Interviewer: The target is the head decoration protein from Lysinibacillus: MPITNYPDYMQPAGKAGQLSSYQDYTADTYAVEATVPFGAAVQLNDTGTAIKPIATGGTVIGIALAQNIHDYVEKKDDQNYPVGEPAAIVKRGRIFVVAGGDVINGQAVKVDPATQKFTVDGSVEVKNAVFKANATADQLVEIEINLP

The starting binder is: PLLAELARQIGESEEDARRLVRFSLRVFGPGMSRRDSRLFVEMLAADPRAQRLAQAEYRAFKERGGARPSHKEVRRRARYVRRAFRRHWRRHQ

Predicted complex (target, then binder):
């Protein structure tokens, strides 16, 4: 079916960092200090001026929003934001991430910094976040997040 | 091609035009297909008002040094950009 109103376009789930609905989310744009994979949890750098992937002991400020086209004129399928690009970081909404083990709808969300996979037993908490479906390791799973 | 034209219109290098496009797609059109992204850049190259608004938001992003306006705030201030894209998109269906 052709899309008759672009704001209503819904993208099917196909990769980490894809929103389940583009109608109800909040995101901010940040400069990137270290390469950020799509769907990764991110933290601020020490000066609060840029982002990098979450590390043990860090605070998650959002999830990296996947882009279908990295560079309009250059085809790049790296599935990440390299240093020096603006990155869109989802703060509130429903977003697909890679599960790092068995998860159940309604469980609190954690992340393993080494893998950027989302679990119930990872070393870093994603505050104000819950799994919205059941999944097993390496499956895409929707989480709902509400970060400041 | 299209980036070279945009660069000429806004008085910037092709690399700076590319950076403006990347920023604008992140804020105004996250998740756009390749086709819709092309239509967005076509709109941007054809619409001086959209160019000025997108450039203003991109300059603010570059110049604030860590201050990052939310997508909601940028979209509100530059509401015309998304309206112009919707008109262009509809014309090319």

Every structure and outcome here is computed, not measured.

What would you expect from p.His71Thr in the binder?

Designer: Expect weaker binding, likely. His71 pairs its backbone with target Ala27, hydrogen-bonds to Thr29 and rests against Asp28 and Ala88. With threonine, no reliable binding arrangement emerges. The shorter, branched side chain may be unable to fill that site.

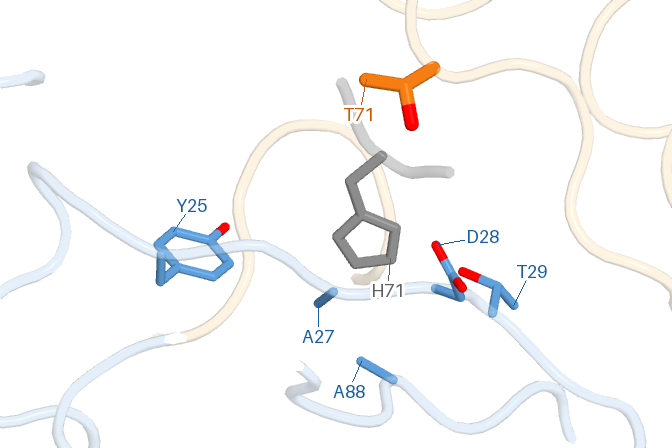
Position 71 in p.His71Thr, overlaid on the earlier pose near target Ala27, Asp28, Thr29 and Ala88, with the old side chain gray, the new orange and target residues blue. Here and below, any dashes link polar atoms that lie close in one sampled model; the text counts only contacts that most of the models share.

Interviewer: Does p.Val21Phe+p.Pro30Leu outperform the working design, still our starting sequence?

Designer: No, it is predicted to underperform. Val21 has no consistent target contact, while Pro30 lies against target Leu65. The variant's placement is uncertain. Losing proline's rigidity could unsettle the loop, but the bulky phenylalanine could equally be responsible.

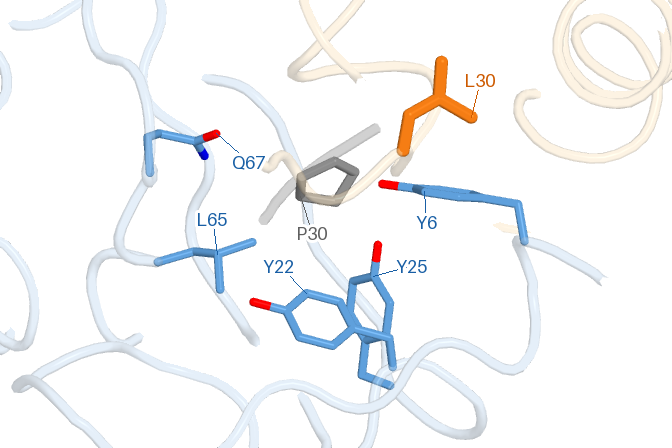
The p.Pro30Leu site, overlaid on the earlier pose near target Tyr22, Tyr25 and Leu65.

Interviewer: Tell me plainly whether p.Arg38Phe+p.Ser70Lys+p.Arg82Glu helps or harms binding.

Designer: It harms predicted binding. Arg38 leans on target Tyr72, Ser70 grazes Ala27 and Asp28, and Arg82 only brushes Pro7. The variant has no dependable pose, so I cannot single out a mutation.

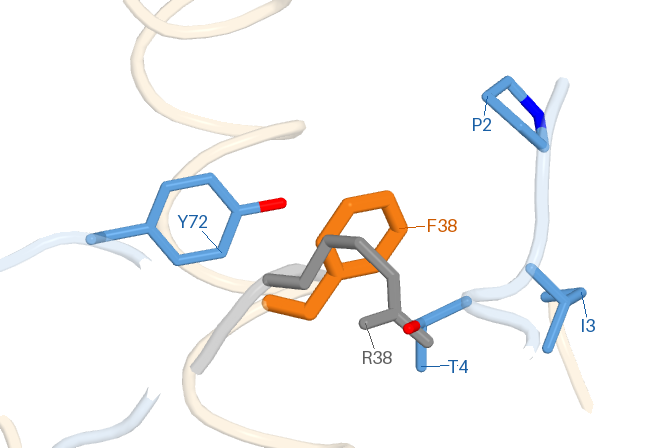
The p.Arg38Phe site with target Pro2, Ile3, Thr4 and Tyr72.

Interviewer: Does p.His71Lys favour or disfavour binding?

Designer: It disfavours binding in the prediction, again leaving no trustworthy pose. Neither a short polar residue nor a long charged one replaces His71, suggesting that its flat, hydrogen-bonding ring suits the target strand around Ala27 and Thr29.

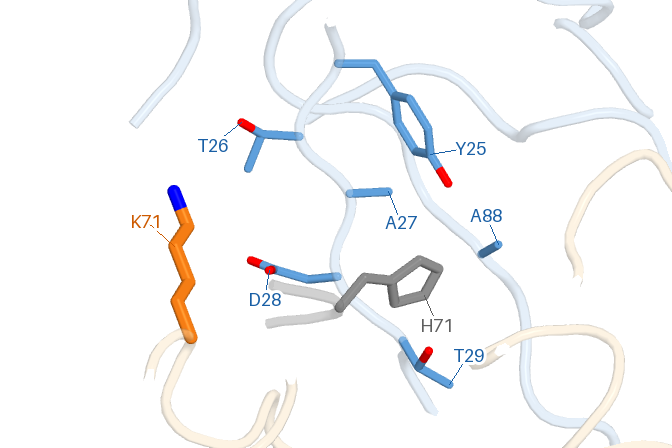
The p.His71Lys site, overlaid on the earlier pose near target Ala27, Asp28, Thr29 and Ala88.

Interviewer: If we make p.Val41Leu, do we lose affinity?

Designer: Yes, predicted affinity falls. Val41, in helix 3, sits against target Tyr72, whereas the leucine variant cannot be placed with confidence. Both residues are hydrophobic, so size or shape probably matters here.

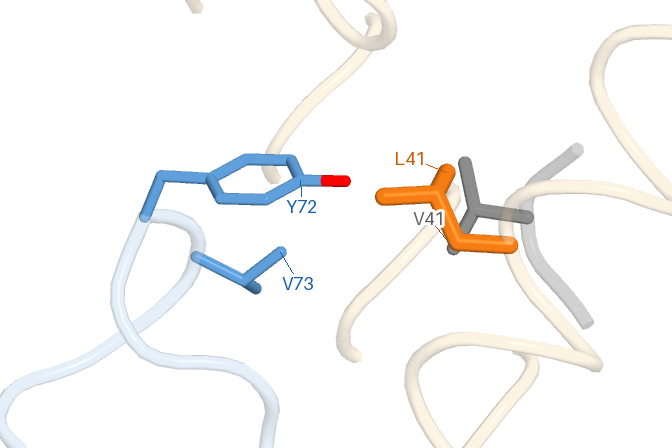
The p.Val41Leu site with target Tyr72 and Val73.

Interviewer: What would you expect from p.Met32Gln?

Designer: Expect stronger binding, probably. Met32 lies against target Tyr6. The pose shifts, and Gln32 instead nestles among target Gln18, Leu19 and Tyr22, hydrogen-bonding through its backbone to Gln18 and through its amide to the Leu19 backbone. Binder Val21 and Leu25 reach target Tyr72, although Arg26 leaves target Tyr81. The gain may reflect the whole rearrangement. This becomes the working design.

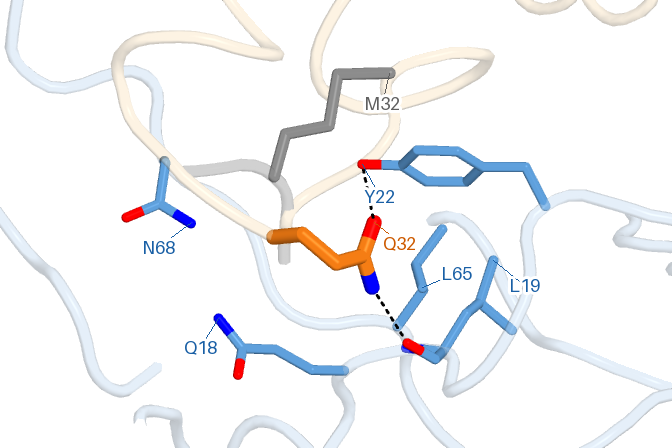
The p.Met32Gln site, with the old binder overlaid on the new pose near target Gln18, Leu19 and Tyr22.

Interviewer: Does p.Ile10Leu+p.Gln32Met+p.Pro69Val outperform it?

Designer: Yes, by a wide predicted margin, and we carry it forward. The pose shifts again. Restored Met32 trades glutamine's partners for target Tyr6 and a backbone hydrogen bond to Asn68, and binder Arg26 regains target Tyr81. Position 10 makes no lasting contact either way. Nor does Pro69, but Val69 pairs its backbone with target Thr29. Valine has the backbone NH that proline lacks, an attractive explanation, though that mutation is not isolated.

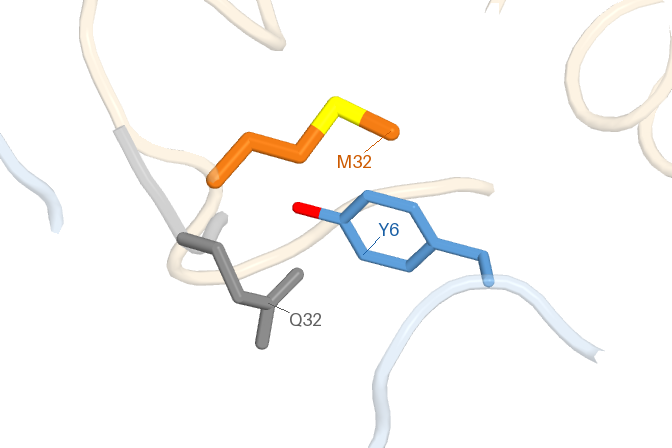
The p.Gln32Met site, with the old binder overlaid on the new pose near target Tyr6.

Interviewer: Does p.Phe23Trp+p.Gly31Asn help or harm?

Designer: It harms predicted binding badly. Trp23 keeps phenylalanine's contact with target Pro86. Gly31 hydrogen-bonds through its backbone to target Gln67 and Asn68, while Asn31 loses those bonds and touches Leu19. The loop may need glycine's flexibility, though tryptophan's bulk could contribute.

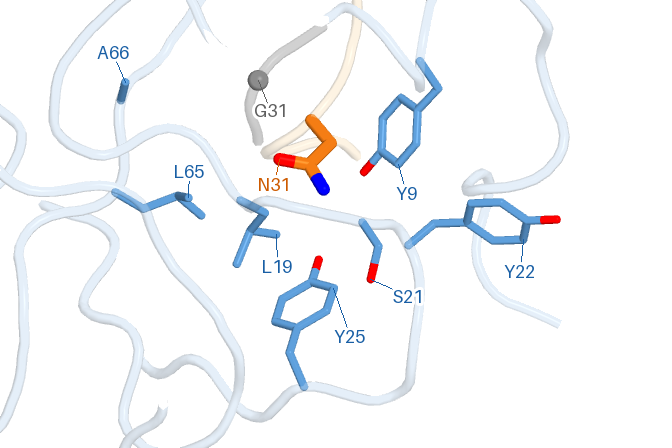
The p.Gly31Asn site with target Leu19, Tyr22, Tyr25 and Leu65.

Interviewer: Comment on whether p.Arg26Gln+p.Asp36Asn+p.Ser37Thr favours binding.

Designer: It disfavours binding, as modelled. Gln26 hydrogen-bonds to target Thr29 and the Pro86 and Ala88 backbones, but gives up arginine's salt bridge with Glu85 and contact with Tyr81. Position 36 moves from target Tyr6 to Tyr9, and Thr37 settles against Ile69 and Tyr72, where serine has little contact. Binder Phe85 and Trp89 also leave target Tyr6. The new contacts apparently do not repay these losses.

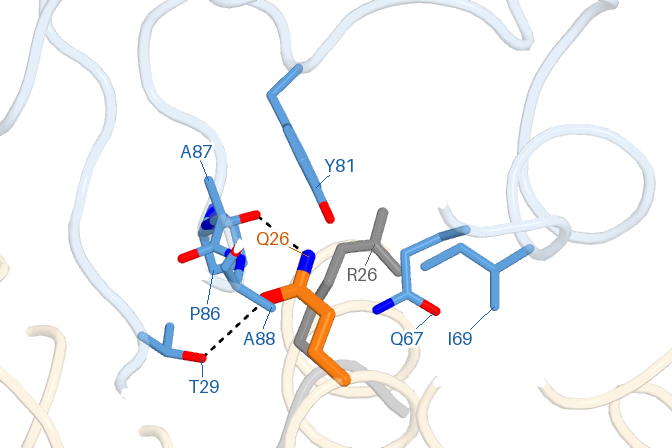
The p.Arg26Gln site with target Thr29, Gln67, Tyr81, Pro86 and Ala88.

Interviewer: Do we lose affinity with p.Leu2Tyr+p.Arg18Leu+p.Met32Leu?

Designer: Yes, computed affinity falls. Position 2 loses a faint touch on target Tyr72, position 18 gains contact with Val73, and Leu32 keeps methionine's contacts with Tyr6 and Asn68. These small differences do not explain the decline.

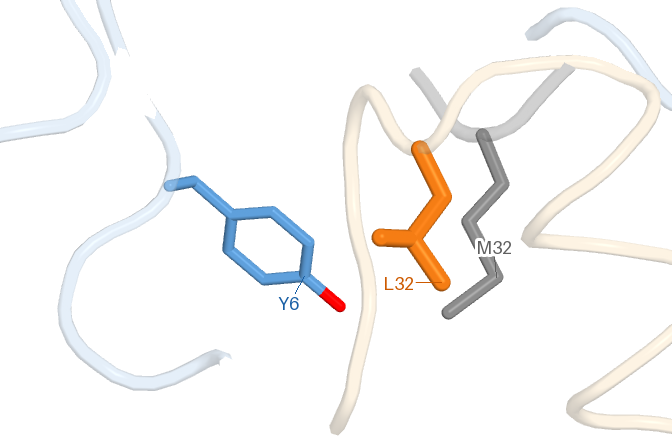
The p.Met32Leu site with target Tyr6.

Interviewer: What would you expect from p.Pro30Gln+p.Val41Trp+p.Phe61Thr?

Designer: Expect much weaker binding. Pro30 meets target Leu65, Val41 meets Tyr72, and Phe61 covers Tyr30, Ala31 and Pro86. With all these nonpolar contacts altered, no credible pose remains. Threonine may leave a gap and tryptophan may crowd, but their effects cannot be separated.

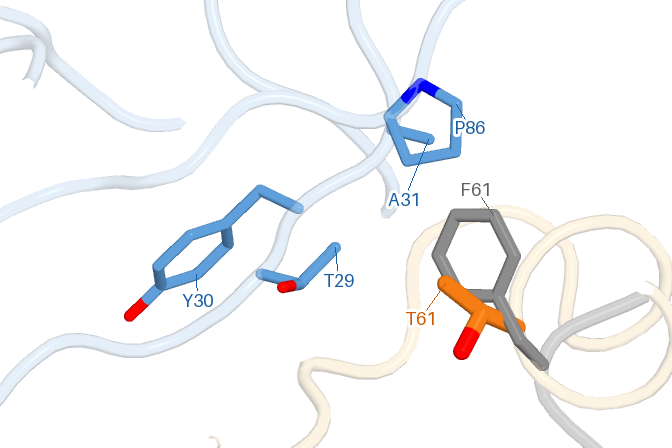
The p.Phe61Thr site with target Thr29, Tyr30, Ala31 and Pro86.

Interviewer: Does p.Arg68Asn outperform the working design?

Designer: No, it underperforms in the prediction. Both residues contact target Asp28 and Tyr30, but arginine's salt bridge with Asp28 becomes a neutral hydrogen bond. Binder His71 also loses a bond to the target's Thr29 backbone, and Phe85 and Trp89 leave target Tyr6. Arginine's reach and charge seem worthwhile, despite the positive target Lys91 nearby.

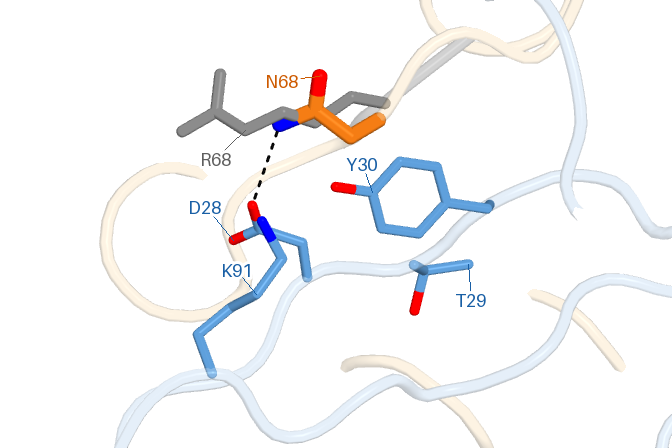
The p.Arg68Asn site with target Asp28, Tyr30 and Lys91.

Interviewer: Does p.Leu3Ala+p.Leu25Phe+p.Phe61His help or harm?

Designer: It harms predicted binding greatly. Ala3 keeps little of leucine's contact with target Tyr72. Phe25 reaches target Gln67 and Ile69, where Leu25 only skims His70. His61 abandons phenylalanine's contacts with target Tyr30 and Ala31 and scarcely reaches Pro86. A smaller, more polar ring probably suits that patch poorly, though the other mutations may share the blame.

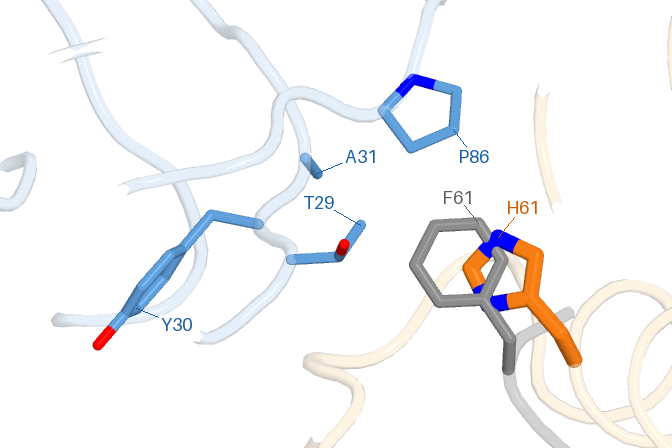
The p.Phe61His site with target Thr29, Tyr30, Ala31 and Pro86.

Interviewer: Does p.Arg22His+p.Ser37Val favour or disfavour binding?

Designer: It favours predicted binding and becomes the working design. His22 stays against target Glu85 and Pro86, exchanging arginine's salt bridge with Glu85 for a hydrogen bond. Ser37 only skirts target His70 and Tyr72, whereas Val37 presses on Asn68 and Tyr72. Binder Arg26 gains target Ala87 and Ala88, although binder Gly31 and Asp36 lose hydrogen bonds. Closer packing may explain the gain, but neither mutation can claim it alone.

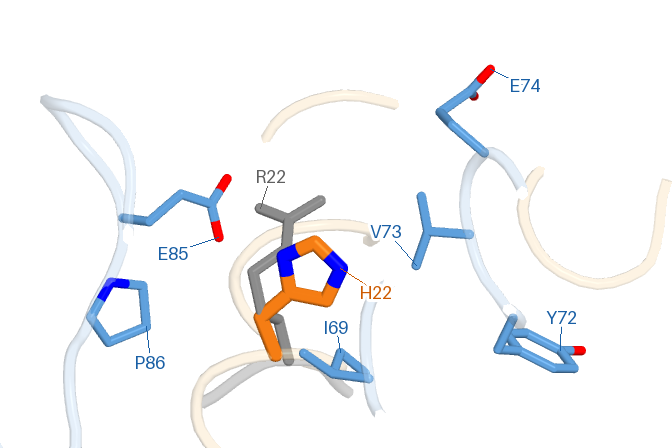
The p.Arg22His site with target Val73, Glu85 and Pro86.

Interviewer: If we make p.Arg26Lys, do we lose affinity?

Designer: Yes, modelled affinity falls. Lysine keeps the salt bridge with target Glu85, the bond to the Pro86 backbone and the contact with Tyr81. It gains Ile69, but loses Ala87, Ala88 and the backbone bond to Gln67. Charge alone seems insufficient, and arginine's broad, flat tip probably fits better.

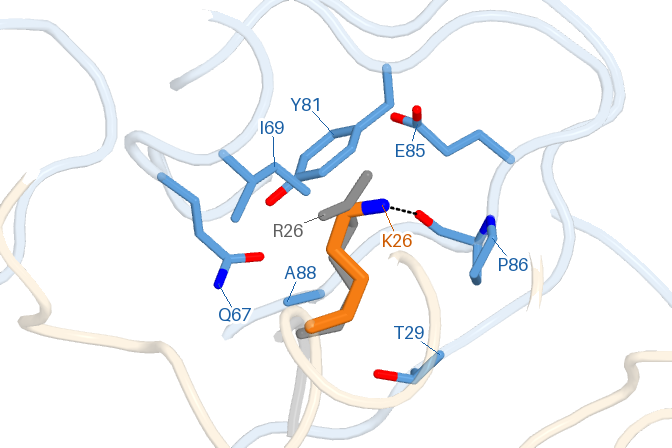
The p.Arg26Lys site with target Gln67, Ile69, Tyr81, Glu85, Pro86 and Ala88.

Interviewer: What would you expect from p.Arg18Leu+p.Pro30Leu+p.Arg68His?

Designer: Expect far weaker binding. By now Arg18 forms a salt bridge with target Glu85, Arg68 forms one with Asp28, and Pro30 fits against Tyr22, Tyr25 and Leu65. The variant has no convincing pose. Losing the charge pairs and the loop's rigidity together is a plausible cause.

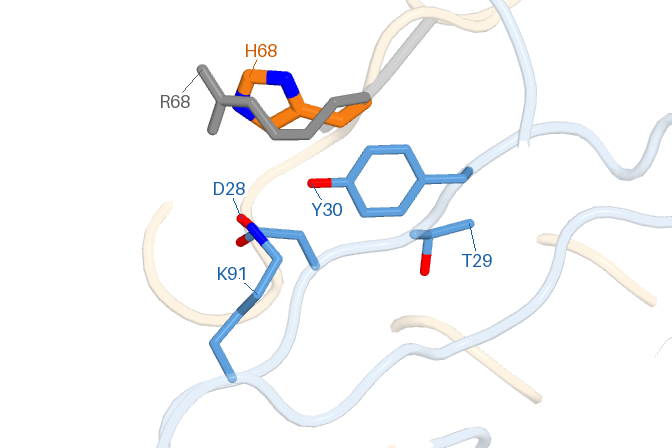
The p.Arg68His site with target Asp28, Tyr30 and Lys91.

Interviewer: Which design comes out best overall?

Designer: The one from round 14, carrying p.Ile10Leu+p.Arg22His+p.Ser37Val+p.Pro69Val relative to the start. It is predicted to bind far better, with a confidently modelled interface.

Its sequence is: PLLAELARQLGESEEDARRLVHFSLRVFGPGMSRRDVRLFVEMLAADPRAQRLAQAEYRAFKERGGARVSHKEVRRRARYVRRAFRRHWRRHQ

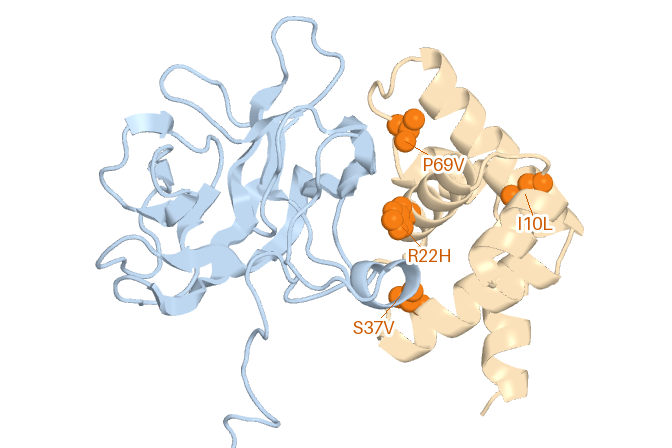
The whole final complex, with the target pale blue, the binder pale orange and side chains differing from the start as orange spheres.

Interviewer: What does this target want from a binder?

Designer: The predictions favour backbone pairing along the target strand from Ala27 to Ala31, supplied by binder Gly66, Val69 and His71. Keep histidine at 71, a free backbone NH at 69, and arginine at 68 facing target Asp28.

Around target Glu85 and Pro86, they favour arginine at binder position 26, supported by Arg18, Arg19 and His22, with Phe23 and Phe61 providing nonpolar cover. Target Tyr72 seems to suit compact valines at 37 and 41, while binder Arg34 pairs with target Asp71 and Asp77.

They argue against threonine or lysine at 71, leucine at 41, lysine at 26 and asparagine at 68, each tested alone. Replacing binder Pro30, Gly31 or Phe61 also looks risky, though that evidence comes only from combined mutations.